The target is a DUF2795 domain-containing protein from Actinomycetes, or possibly one domain of it. Its binding site is mostly helical, with hydrophobic side chains set among charged ones.

Target sequence: MLDVVDEQTNHPVTRLEILDAVDKAFEAPPTATSDILVTAEDSGARTALLEVLHRLPEKRFGSVRELWEHLPDVPVEA

Starting minibinder, 84 residues: SNAREVIVEYLRSRGMSEELVRVVDRIAKEMEKYESVYIIQYYQDLVIDAILEMSGDKGVARRVEQYFDVMYYDYFRRALLAQQ

The site includes the target's nonpolar L16, L19 and W68, acidic D20 and D23, and basic R15 and R65. The binder meets them mainly through helix 4. Every structure and outcome here is computed, with binding inferred from modelled complexes and never measured.

What happens with R62Y+R63K+V70I, given that binder R62 forms a salt bridge with target D23, R63 bridges to D20 and D23, and V70 rests against R15, L16 and L19?

The candidate scores far below the starting design. It has no reliable docked position, so neither new contacts nor the responsible substitution can be identified.

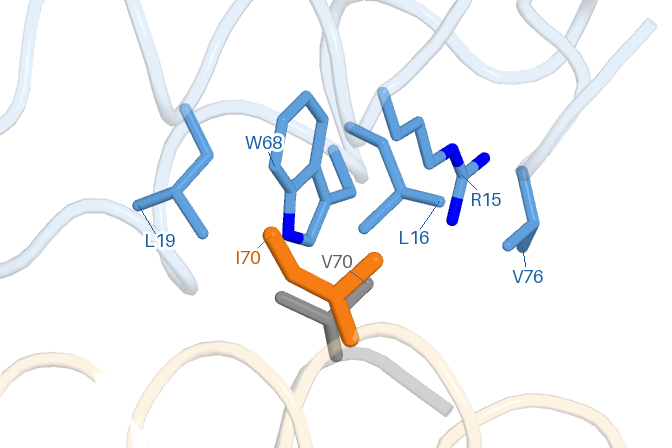
V70I is shown with the old side chain gray, the new one orange, and target R15, L16, L19, W68 and V76 blue. The close-ups each come from a single predicted structure, whose polar contacts are dashed; a bond that most other predictions lack is treated as absent in the text.

Binder D74 forms a salt bridge with target R15. How does D74E, the same charge on a longer side chain, compare?

It is predicted to weaken binding greatly. E74 finds no steady partner, and binder Q66 and Y67 lose hydrogen bonds to target D23 and D20, despite some added packing elsewhere. The extra methylene probably misplaces the carboxylate.

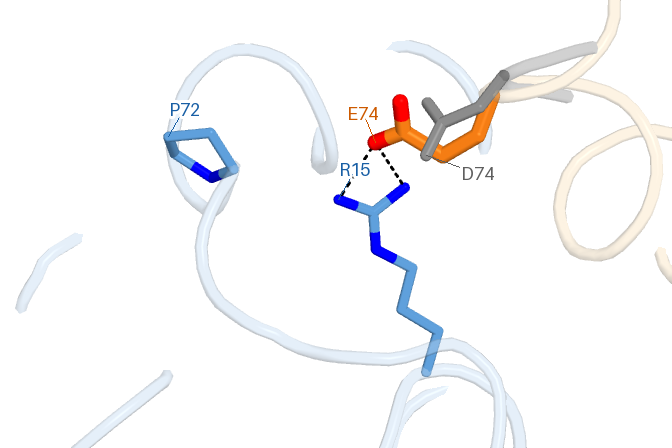
D74E is shown with target R15 and P72.

Binder Q66 touches target L19 and hydrogen-bonds to D23. What does Q66M do?

It is expected to help, and this candidate becomes the running best. M66 lies against target L19, D23 and V64, while binder R62 gains a hydrogen bond to the D23 backbone and contact with E27. Binder Y67 loses its hydrogen bond to target D20. Flexible, nonpolar methionine likely suits the L19 and V64 surface better than an amide does.

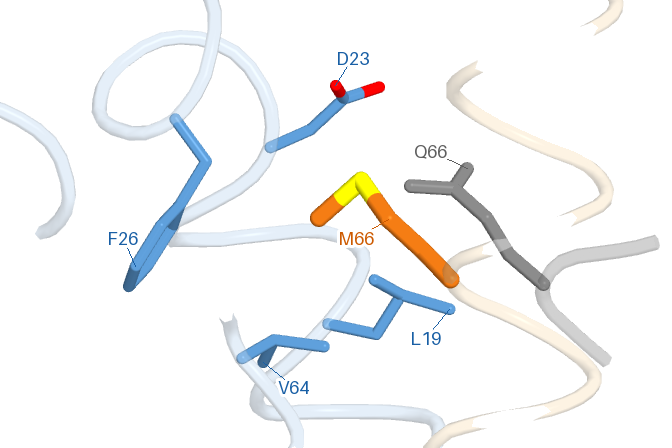
Q66M appears with target L19, D23, F26 and V64.

How does D69Y fare, when binder D69 contacts target V64 and R65, forms a salt bridge with R65 and makes a backbone hydrogen bond to W68?

It scores far below the running best, and its placement is uncertain. Tyrosine removes the charge and may be too bulky here.

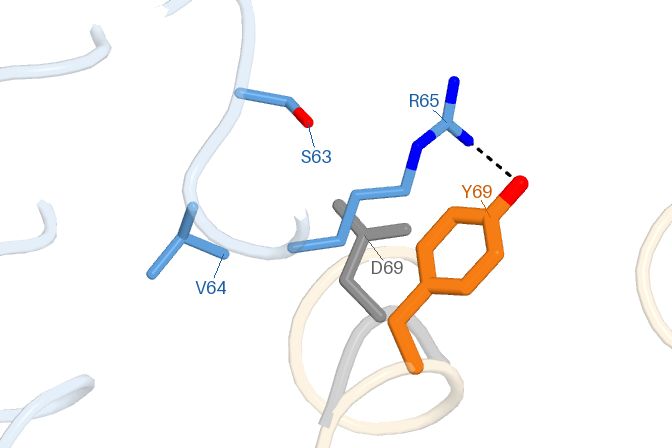
D69Y is shown with target S63, V64 and R65.

With binder M66 lying against target L19, D23 and V64, what follows from M66I?

Predicted binding weakens sharply, and no dependable complex emerges. Isoleucine is also hydrophobic, so its shorter, branched shape is the likely problem.

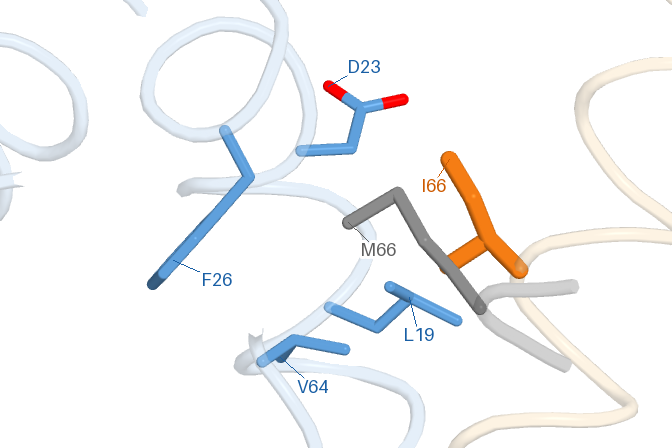
M66I appears with target L19, D23, F26 and V64.

Binder R62 pairs with the charge of target D23, hydrogen-bonds to its backbone and touches E27. What is the effect of R62F?

The substitution is expected to hurt badly. F62 settles against target F26 and E27 but gives up both bonds to D23, a loss that ring packing apparently cannot repay.

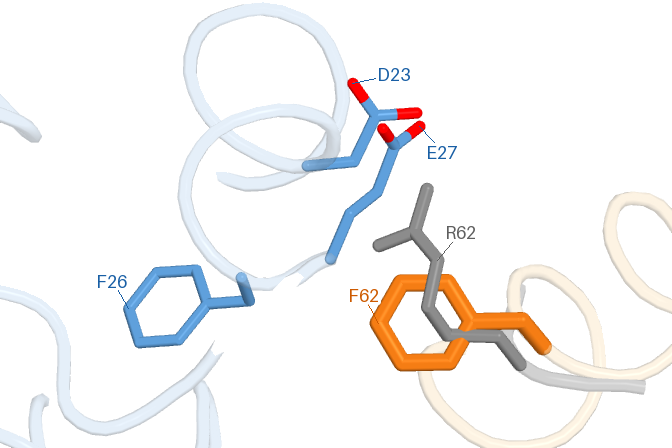
R62F is shown with target D23, F26 and E27.

Binder R63 touches target L19 and pairs with D20 and D23, binder D69 engages V64, R65 and W68, and binder Y73 leans on R65 and W68. What comes of R63W+D69L+Y73H?

This candidate scores far below the running best and cannot be placed with confidence. Removing two charged partners is a plausible cause, though the three effects are not separable.

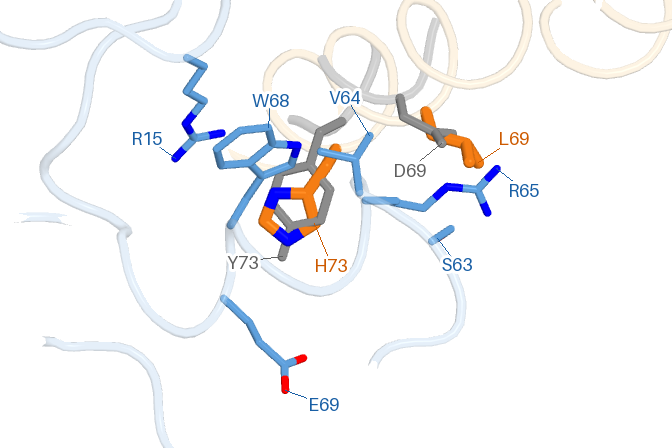
D69L and Y73H are laid onto the earlier design's pose, with target R15, S63, V64, R65, W68 and E69.

What about S13R+M71V+Y75P, where binder M71 touches target L16 and V76, while S13 in helix 1 and Y75 in helix 4 have no steady target contact?

Together they are predicted to weaken binding greatly, leaving the docking unresolved. Proline may disrupt helix 4 and valine may fall short of the target, but neither is tested alone.

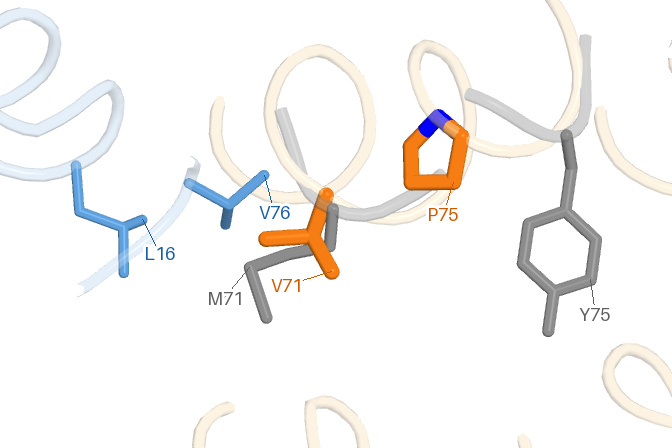
M71V and Y75P appear with target L16 and V76.

How does R62W do, putting an indole in place of the binder arginine that bonds to target D23 and touches E27?

It scores far below the running best. Like phenylalanine, tryptophan meets target F26 and E27 and loses D23, which suggests that this acidic edge prefers a positive hydrogen-bond donor.

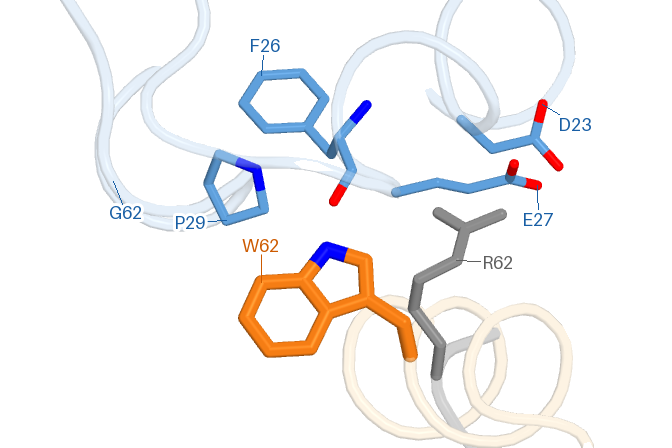
R62W is shown with target D23, F26, E27, P29 and G62.

Binder F76, farther along helix 4, makes no steady contact with the target. What does F76Y change?

It is predicted to strengthen binding and joins Q66M in the running best. Y76 now rests against target R65. The hydroxyl may make the ring a better neighbor for a charged residue, although no hydrogen bond is seen.

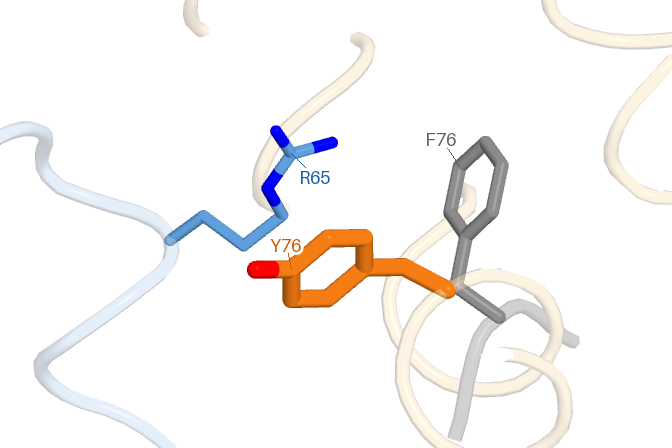
F76Y appears with target R65.

Binder D69 still pairs with target R65 and contacts V64 and W68. What results from D69E?

A large loss of binding is predicted, with no trustworthy arrangement of the two proteins. Since the charge is retained, side-chain length probably matters here.

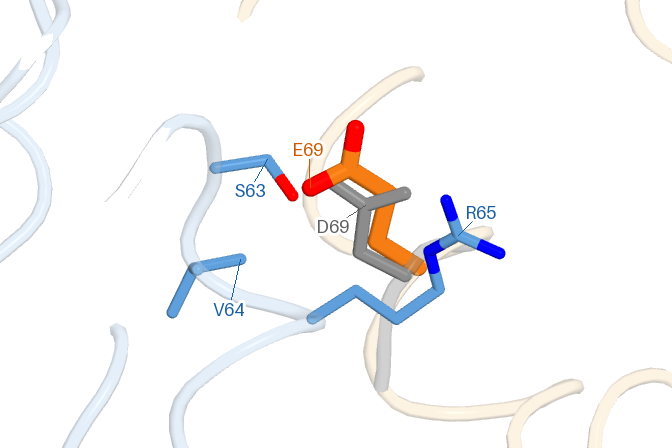
D69E is shown with target S63, V64 and R65.

And D69S, which puts a small, neutral side chain at that same contact with target V64, R65 and W68?

Serine too is expected to hurt severely, and the docking is again uncertain. Taken with tyrosine and glutamate, it suggests that the position needs both aspartate's short reach and its carboxylate.

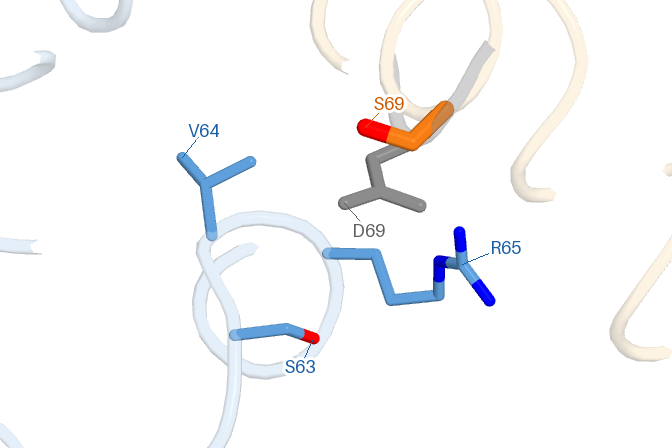
D69S appears with target S63, V64 and R65.

Binder M71 touches target L16 and V76, whereas R26 in helix 2 and G59 in helix 4 have no steady target partner. How does R26E+G59E+M71F compare?

It scores above the running best, and all three substitutions are carried forward. F71 keeps both contacts, and binder V70 gains target V76 while losing R15. Binder E26 makes no steady contact, and E59 sits near the like charges of target D23 and E27, normally a liability. A ring fitting the hydrophobic patch more fully could explain the gain, but no candidate isolates it.

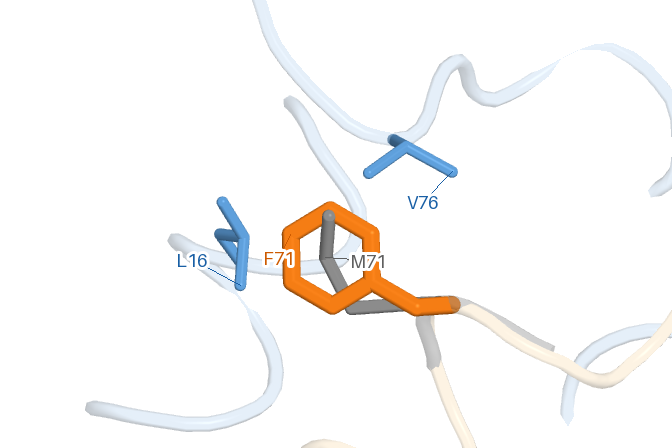
M71F is shown with target L16 and V76.

Binder R63 lies along target L19 and forms salt bridges with D20 and D23. Where does R63N leave the design?

The candidate scores far below the running best, with no convincing fit to the target. Asparagine is short and neutral, so it probably cannot stand in for an arginine that spans two carboxylates.

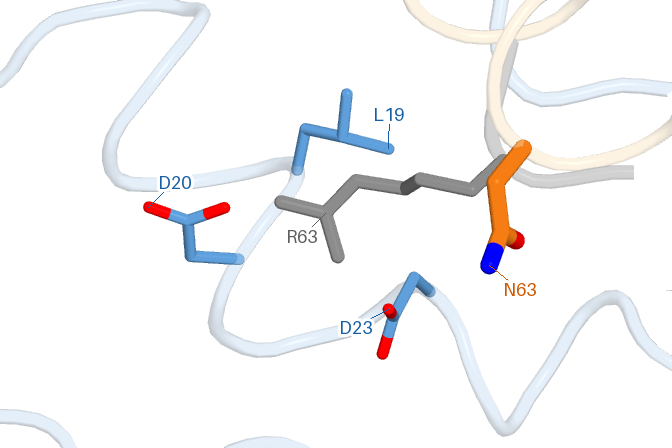
R63N appears with target L19, D20 and D23.

In the running best, binder M66 still contacts target L19, D23 and V64. What does the reversion M66Q do?

It is predicted to weaken binding greatly. Q66 touches L19 and V64 and hydrogen-bonds to D23, while binder R62 and D69 gain salt bridges to target E27 and R65. These contacts do not explain the drop, though burying a polar amide may be costly.

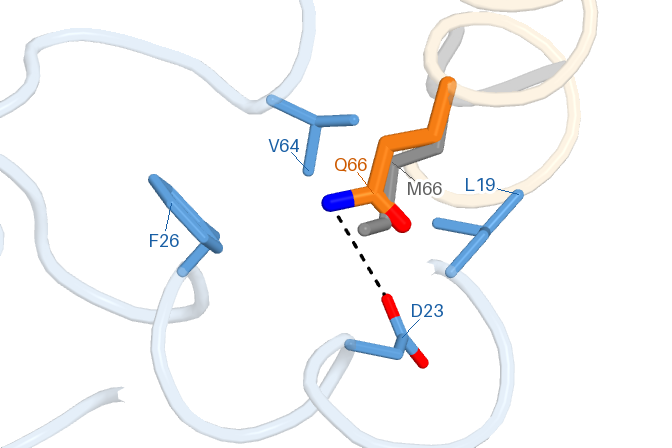
M66Q is shown with target L19, D23, F26 and V64.

Binder R62 rests against target D23 and E27, with a salt bridge to D23 and a hydrogen bond to its backbone. What happens with R62G?

Glycine is expected to hurt. G62 has no lasting contact with the target, and a new contact between binder M66 and target F26 apparently does not compensate. As with the aromatic substitutions here, losing the bonds to D23 is the likely cause.

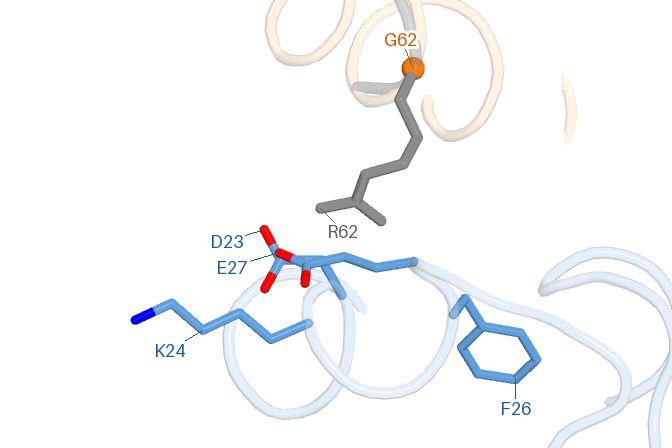
R62G appears with target D23, K24, F26 and E27.

The best design overall carries R26E+G59E+Q66M+M71F+F76Y. It scores far above the starting design, and its interface is predicted with confidence.

Final sequence: SNAREVIVEYLRSRGMSEELVRVVDEIAKEMEKYESVYIIQYYQDLVIDAILEMSGDKEVARRVEMYFDVFYYDYYRRALLAQQ

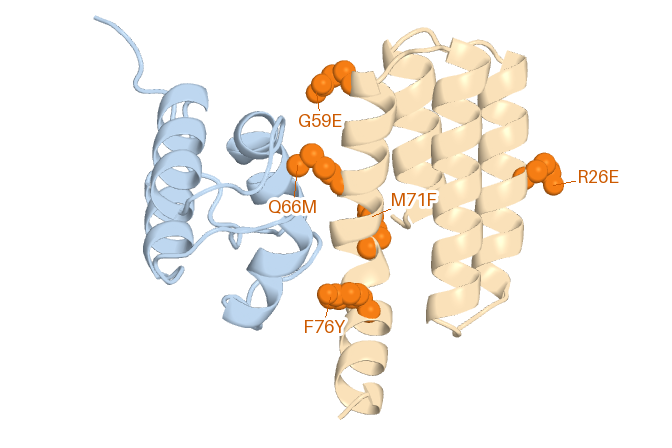
The whole final complex is shown with the target pale blue, the binder pale orange, and the side chains that differ from the start as orange spheres.

For this target, the predictions favor a binder helix with a hydrophobic middle and well-placed charges beside it. At one end, they favor arginines at binder positions 62 and 63, long and positive enough to engage the target's acidic D20 and D23. Position 66 does best with flexible, nonpolar methionine against target L19 and V64. Binder Y67, V70 and F71 together cover the nonpolar surface of target L16, L19, W68 and V76, although none of the three is varied alone.

Near target V64 and R65, the predictions favor aspartate at binder position 69, even though its salt bridge to R65 is absent from the final model. Tyrosines at binder positions 73 and 76 complete the interface against target R65, with Y73 also reaching W68 and the backbone of E69. Aspartate is preferred to glutamate at binder position 74, which faces target R15 in the starting design.

The changes to avoid, by these predictions, are aromatic rings or glycine at binder position 62, a short neutral side chain at 63, isoleucine or glutamine at 66, and a longer, bulkier or uncharged residue at 69. Keeping a side chain's charge or hydrophobicity does not appear to be enough at this site, where length and shape seem to matter too.